# Substitutions in a minibinder against a Steinernema lipocalin-like protein

A histidine on a β-strand, with a lysine beside it and an isoleucine just beyond, marks this site on a Steinernema lipocalin/cytosolic fatty-acid binding domain-containing protein. A helical, 64-residue minibinder lies across it. All structures here are predictions, and each binding outcome is scored from them rather than measured.

Target sequence: MSTLQLLLLAALFSFAASCDVNVTFVAMTAKPVFFQMKSFDGSLSKLYHFEKNQQEQKLRLTGKNCGMHTTEVSTYKDVDGKKGPLVKHSISILEGSGTITYWVVDDLRALMVARVGVMCALDCGGRG

Starting binder: MTPLELVKEFKKTANRKTKSPYKKQMYLNLADEAIKAFEEGDPEDRREKLLELVIQAFVMVMAQ

This is the structural model for those sequences.
């Protein structure tokens, strides 16, 4: 195996560390709730709002080395249509590319209920 | 042992026992986030969740 072949293989391993995570949130509660995701790059998503059962929200997280930092979901009470107090965090360390599904349930926790292609380095049970 | 002391002990242990540079940095970053959360008085729920991650990581470090 030539030096050039080794360098090309190393470059391919670097590309394999790329992360492309499609996140779906599903309302499994009729209770209104706000939630927000902090990506592994430290950026915050917009504030999302569920107002009825079976609503969905989607976002896409992209970058490199997503296992280096936590990925967090914060849920908040809905107080007269406005963001209220924090209820729960859901915090995991994720790697890879694929899909993740969170359910927002009656006690307003966000539970990670499904993963396809995304590895969980730490805590993917979604327990709040 | 306080939660902050536990996190600091995890950081020392992970730095010493983890050979993979990538895994080591992941553990150190987690520890630093948890230390910051406890020292800055982040919401109790967030501190508890970070501690749960640290404990899980500690088990993994000790199994190496």
């Amino acid at each position: 195996m030539s030096t050039l072949q080794l360098l090309l293989l190393a470059a391919l391993f670097s590309f394999a560390a790329s992360c492309d995570v499609n996140v779906t949130f599903v309302a499994m509660t009729a209770k209104p709730v706000f939630f927000q995701m902090k990506s592994f790059d430290g950026s915050l998503s917009k504030l999302y709002h569920f107002e009825k059962n079976q609503q969905e929200q989607k976002l896409r997280l992209t970058g490199k080395n997503c296992g280096m930092h936590t990925t967090e979901v914060s849920t908040y009470k809905d107080v007269d249509g406005k963001k209220g107090p924090l209820v729960k965090h859901s915090i995991s360390i994720l790697e890879g590319s694929g899909t993740i599904t969170y359910w927002v349930v009656d006690d307003l926790r966000a539970l990670m209920v499904a993963r396809v292609g995304v590895m969980c380095a730490l805590d993917c049970g979604g327990r709040g | 042992m306080t939660p902050l002391e536990l996190v600091k002990e995890f950081k020392k242990t992970a730095n010493r026992k983890t050979k993979s540079p990538y895994k080591k940095q992941m553990y150190l970053n987690l520890a630093d986030e948890a230390i910051k959360a406890f020292e800055e008085g982040d919401p109790e729920d967030r501190r508890e969740k970070l501690l749960e991650l640290v404990i899980q990581a500690f088990v993994m470090v000790m199994a190496q």

Each design modifies the baseline, the best binder so far. Substitutions always refer to the binder.

## 1. p.Asp45His

Asp45, in binder helix 3, forms a salt bridge with target Lys88 and hydrogen-bonds to target His89, including its backbone. With histidine here, predicted affinity is far lower. The model cannot place the binder reliably, perhaps because a bulky, mostly neutral ring cannot reproduce the carboxylate's interactions.

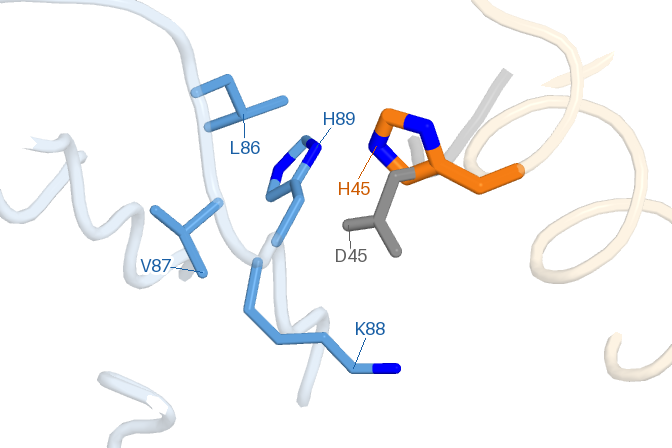
p.Asp45His near target Lys88 and His89, with the old side chain gray, the new one orange and target residues blue. Dashes in these pictures mark polar contacts in a single prediction; a bond that most other predictions lack is treated as absent in the text.

## 2. p.Lys49Gln and p.Leu53Ile

In helix 3, Lys49 rests against target His89 and Ile91, and Leu53 against target Ile91, Leu122 and Asp123. The pair is inferior by the score. Gln49 adds backbone hydrogen bonds to target His89, Ile91 and Arg127, and Ile53 keeps the leucine's partners. However, binder Asp45 loses its salt bridge to target Lys88, which may outweigh the additions.

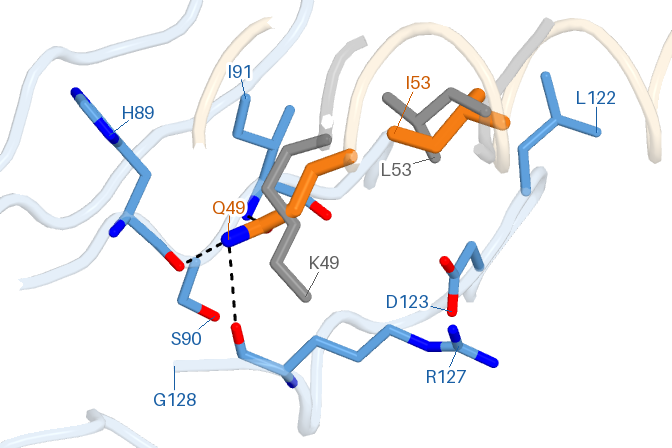
p.Lys49Gln and p.Leu53Ile with target His89, Ile91, Leu122, Asp123 and Arg127.

## 3. p.Glu33Arg, p.Asp45Glu and p.Glu52Asp

Glu33 in helix 2 and Glu52 in helix 3 lie near like charges, target Glu72 and Asp123 respectively, while Asp45 engages target Lys88 and His89. The result is a large predicted loss, with no dependable binding mode. Glutamate at 45 may be too long for the local geometry, though either accompanying substitution could be responsible.

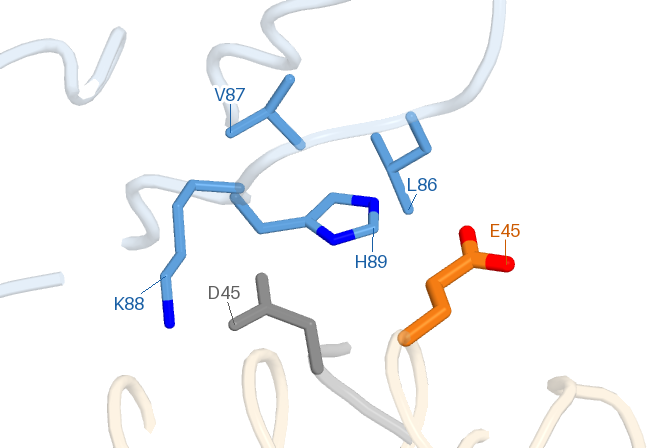
p.Asp45Glu laid onto the baseline pose beside target Lys88 and His89.

## 4. p.Ala57Thr

Ala57 in helix 3 touches target Leu122. Threonine lowers predicted affinity. It makes no steady target contact, and binder Met26 loses target Ile93, although binder Lys49 gains a salt bridge to target Asp123. A branched, polar side chain probably fits this hydrophobic spot less well than a methyl group.

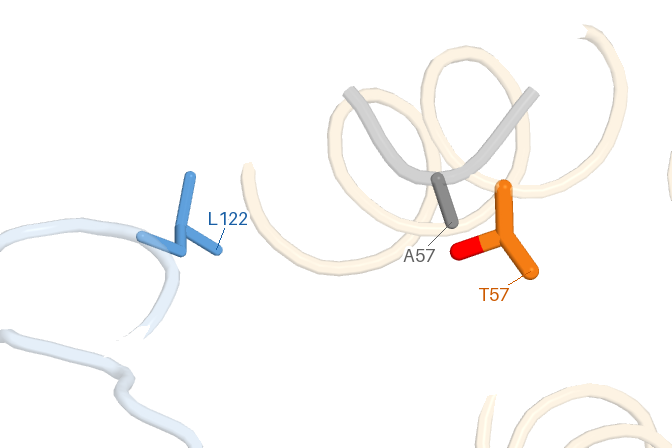
p.Ala57Thr next to target Leu122.

## 5. p.Asp45Ala

Alanine removes the carboxylate that meets target Lys88 and His89. This design is far inferior by the score, and its placement is uncertain. Since a small residue fares as poorly as histidine, missing polar interactions seem a better explanation than crowding alone.

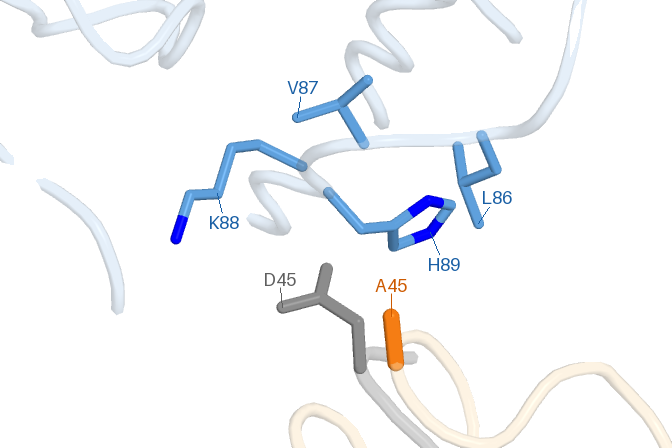
p.Asp45Ala beside target Lys88 and His89.

## 6. p.Tyr22Lys, p.Met26Arg and p.Met60Lys

In helix 2, Tyr22 contacts target Met68 and Glu95, and Met26 contacts target Ile93. Met60 in helix 3 leans on target Leu122. Predicted affinity is higher, and all three substitutions enter the baseline.

Lys22 and Arg26 both form salt bridges with target Glu95 and touch Met68. Arg26 also hydrogen-bonds to the target's Gly67 backbone and lies against Ile93 and Ala121, while Lys60 retains the Leu122 contact. Long basic side chains plausibly suit this region because their stems cover hydrophobic surface while their tips reach the acid. Their individual contributions are unresolved.

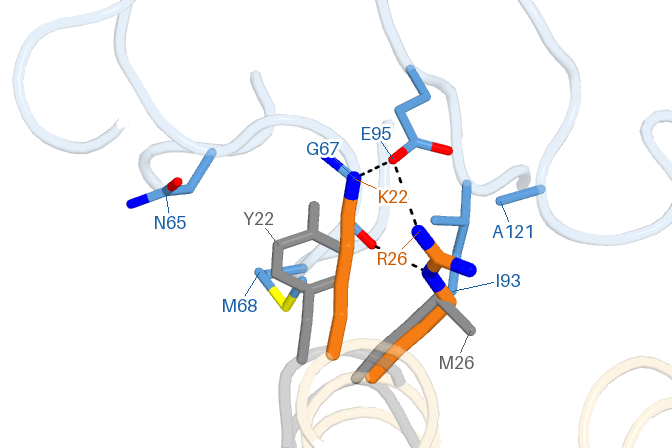
p.Met26Arg and p.Tyr22Lys with target Gly67, Met68, Ile93, Glu95 and Ala121.

## 7. p.Arg46Ser and p.Lys49Arg

Arg46 in helix 3 pairs with target Glu72 and rests on His89, despite the nearby positive charge of target Lys38. Lys49 touches target Ile91. A large predicted loss follows, and no convincing complex emerges. Serine lacks the reach and charge to pair with Glu72, a likely cost, but Arg49 may also contribute.

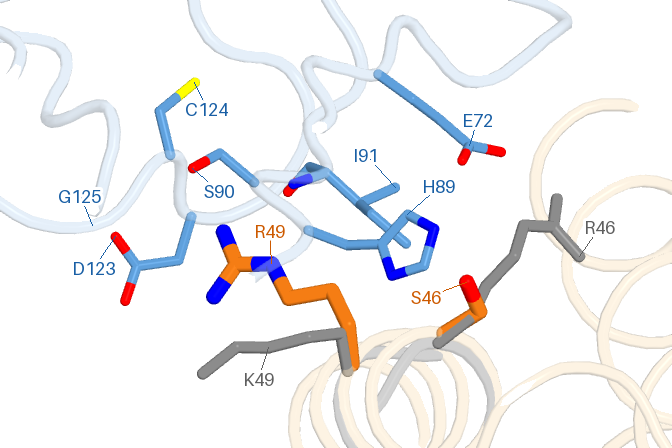
p.Arg46Ser and p.Lys49Arg laid onto the baseline pose near target Glu72, His89 and Ile91.

## 8. p.Lys22Val, p.Leu50Ala and p.Ala57Asn

Lys22 contacts target Met68 and Glu95, while Leu50 and Ala57 in helix 3 meet target Ile91 and Leu122 respectively. Predicted affinity falls steeply, leaving the binder's position unresolved. The combination removes a charge, trims a hydrophobic side chain and puts an amide beside a leucine, any of which could matter.

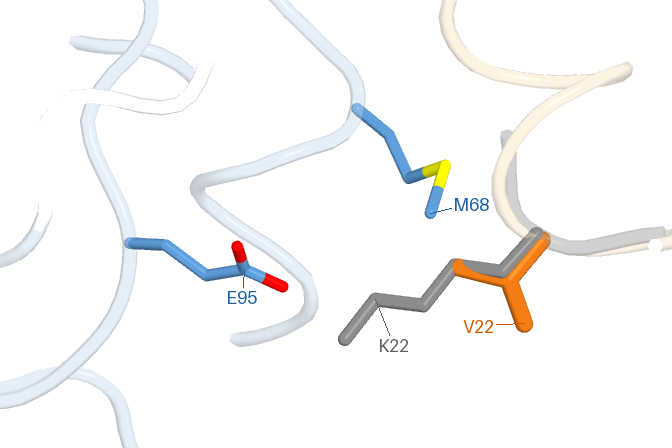
p.Lys22Val laid onto the baseline pose near target Met68 and Glu95.

## 9. p.Pro43Asp

Pro43, in the loop before helix 3, touches target Leu86 and His89. Aspartate gives a predicted gain and joins the baseline. It keeps the Leu86 contact and hydrogen-bonds to His89, while binder Asp45 exchanges its side-chain hydrogen bond to that histidine for packing and retains the backbone bond. Sharing His89 between neighboring acids may suit this strand better.

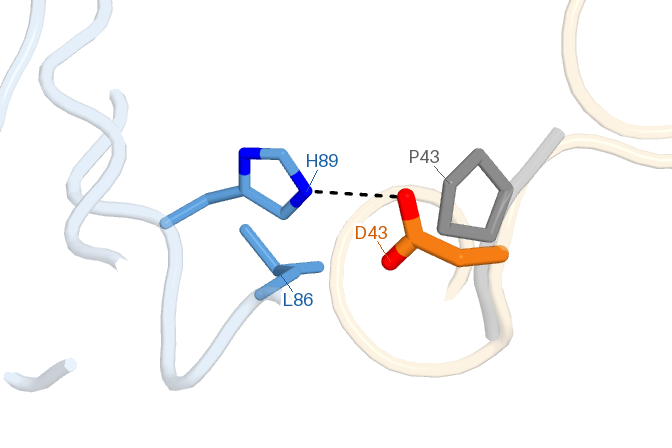
p.Pro43Asp with target Leu86 and His89.

## 10. p.Ala34Trp

Ala34 in helix 2 has no steady contact with the target. The tryptophan design is inferior by the score. Trp34 makes no steady contact either, but the hydrogen bond to target His89 reverts from binder Asp43 to Asp45. The effect appears indirect, and the contacts do not show how it arises.

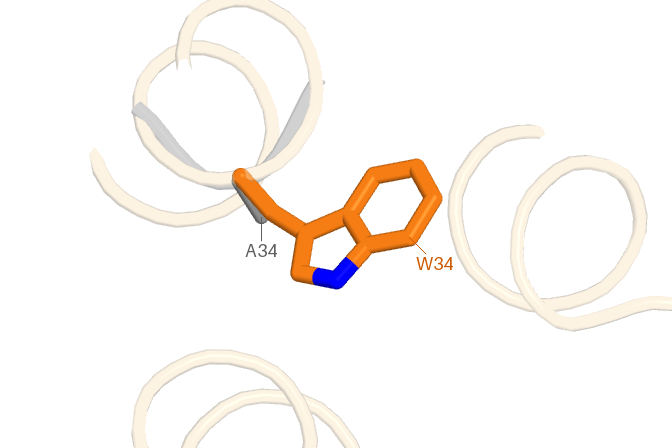
p.Ala34Trp, with no target residue close enough to be drawn.

## 11. p.Asp45Thr

Asp45 now lies against target Lys88 and His89, keeping its salt bridge and backbone hydrogen bond. Predicted affinity is much lower with threonine, and the model settles on no trustworthy arrangement. A hydroxyl apparently cannot replace the carboxylate, even with binder Asp43 nearby.

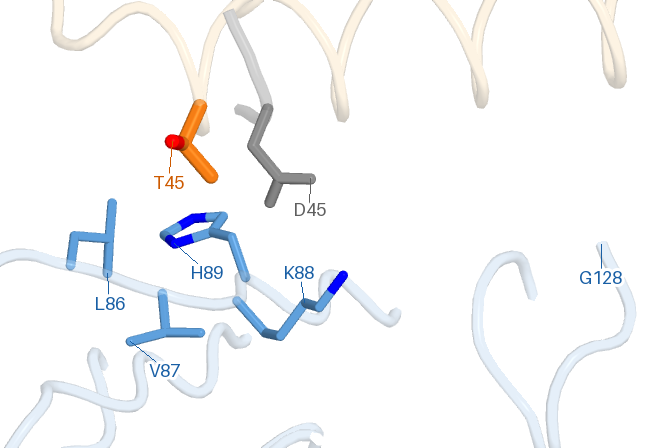
p.Asp45Thr beside target Lys88 and His89.

## 12. p.Asn29Leu

Asn29 in helix 2 hydrogen-bonds to the backbone of target Met68 and touches His69. Leucine brings a predicted loss. It contacts target Met68, His69 and Ile93, but its side chain cannot hydrogen-bond. The binder shifts, separating its Arg26 from target Gly67 and its Asp43 from target Leu86. The amide may help hold the alignment.

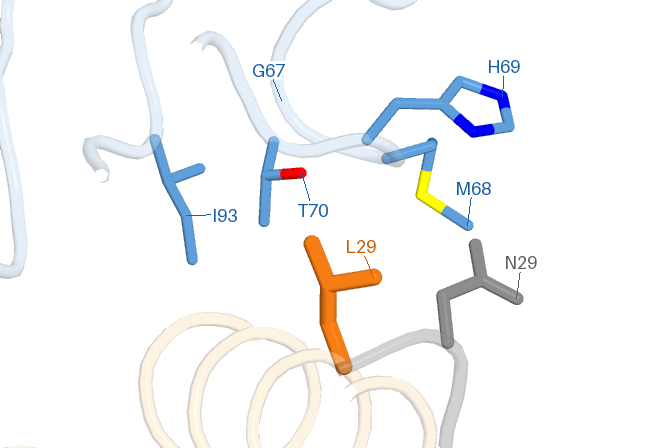
p.Asn29Leu with target Gly67, Met68, His69 and Ile93.

## 13. p.Asn29Ser

Serine shortens the side chain that reaches target Met68 and His69. By the score, this design is far inferior. Ser29 hydrogen-bonds to the target backbone at Gly67 and Met68, yet the binder shifts again, losing the same Arg26 and Asp43 contacts and the packing of its Asp45 against target Lys88. Asparagine's length and shape therefore seem to matter alongside its hydrogen bonding.

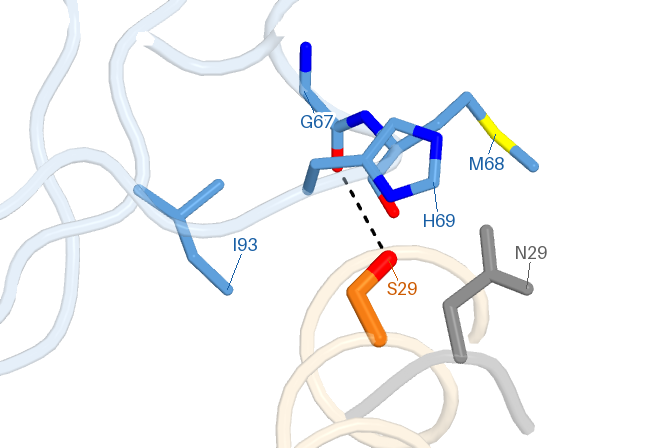
p.Asn29Ser with target Gly67, Met68 and His69.

## 14. p.Lys22Arg, p.Glu52Gln and p.Leu53Met

Lys22 meets target Met68 and Glu95, Glu52 sits near the like charge of target Asp123, and Leu53 contacts target Ile91, Leu122 and Asp123. Together the substitutions give lower predicted affinity. Arg22 keeps the lysine's partners and adds a hydrogen bond to target Asn65, Gln52 makes no steady contact, and Met53 extends to target Ser92 and Ile93. Binder Gln56 no longer lies against target Asp123, but the contacts offer no clear explanation.

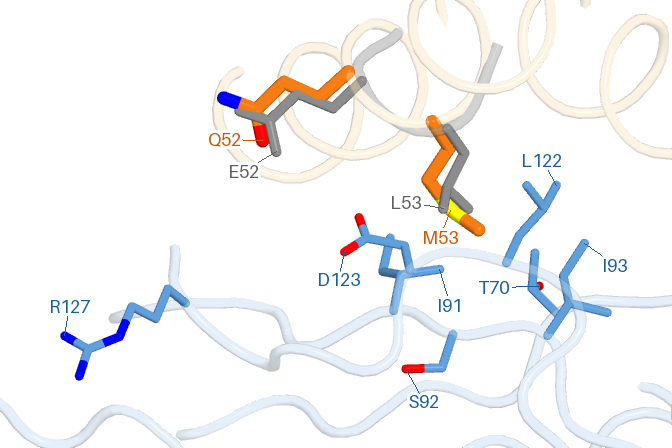
p.Leu53Met and p.Glu52Gln with target Ile91, Ser92, Ile93, Leu122 and Asp123.

## 15. p.Arg46Ser and p.Leu53Glu

Arg46 engages target Glu72 and His89, and Leu53 covers target Ile91 and Leu122 beside Asp123. The predicted loss is large, with no reliable placement. Serine again removes the partner for Glu72, while glutamate would put a negative charge among hydrophobic residues and near another acid. Both are plausible costs.

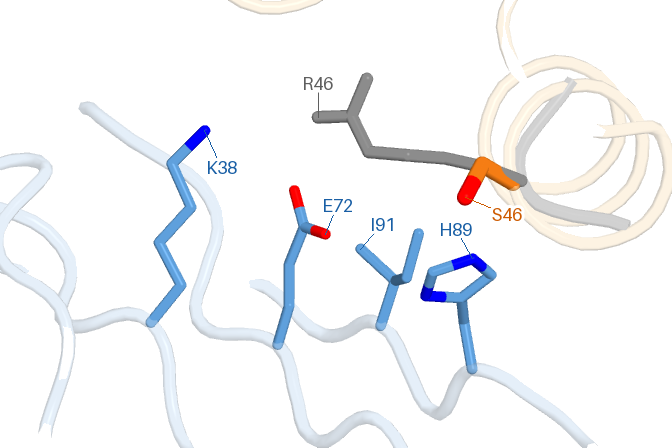
p.Arg46Ser laid onto the baseline pose near target Lys38, Glu72 and His89.

## 16. p.Phe38His and p.Lys49Met

Phe38 in helix 2 has no steady target contact. Lys49 touches target Ile91 and Gly128, hydrogen-bonds to the latter's backbone, and lies near the like charge of target Lys88. This design is superior by the score, and both substitutions are kept. Met49 lies along target Lys88, His89 and Ile91, probably improving packing while removing a repulsion. His38 makes no steady contact, though an indirect contribution remains possible.

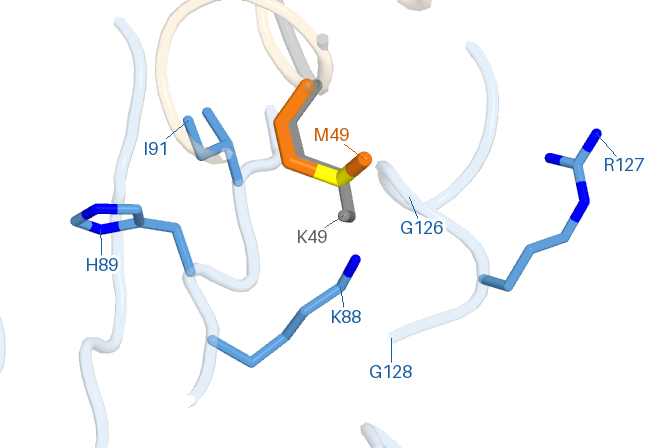
p.Lys49Met with target Lys88, His89 and Ile91.

## The final binder

Design 16 is the best overall, far superior to the start by the score, with a confidently predicted interface. It carries p.Tyr22Lys, p.Met26Arg, p.Phe38His, p.Pro43Asp, p.Lys49Met and p.Met60Lys.

Final binder: MTPLELVKEFKKTANRKTKSPKKKQRYLNLADEAIKAHEEGDDEDRREMLLELVIQAFVKVMAQ

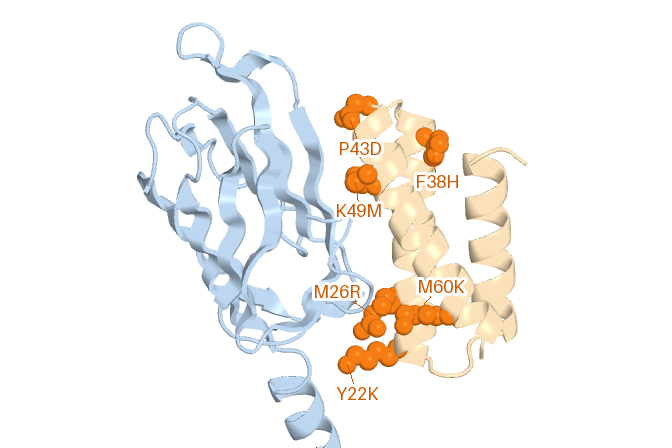
The final complex, with the target pale blue, the binder pale orange and side chains that differ from the start as orange spheres.

## What this target wants

The predictions favor aspartate at binder position 45, facing target Lys88 and the His89 backbone, supported by another aspartate at 43. At the other end of the site, they favor asparagine at 29 against the target's Met68 backbone. Positions 43, 45 and 29 are each supported by substitutions made alone.

Evidence from combined substitutions favors long basic residues facing the target's acids: binder Arg46 at Glu72 and binder Arg26 at Glu95. Binder Lys22 also reaches Glu95 in earlier models but has no steady contact in the final one. Along helix 3, the favored surface is hydrophobic, with Met49, Leu50, Leu53, a small Ala57 and the stem of Lys60 covering target Ile91 and Leu122.

The models argue against replacing binder Asp45 or Asn29, adding bulk at 34, or putting larger polar residues at 57. Less directly, they discourage shortening Arg46 or placing an acid at 53. Extra local contacts bring no predicted gain here when they come with a shift in the binder's alignment.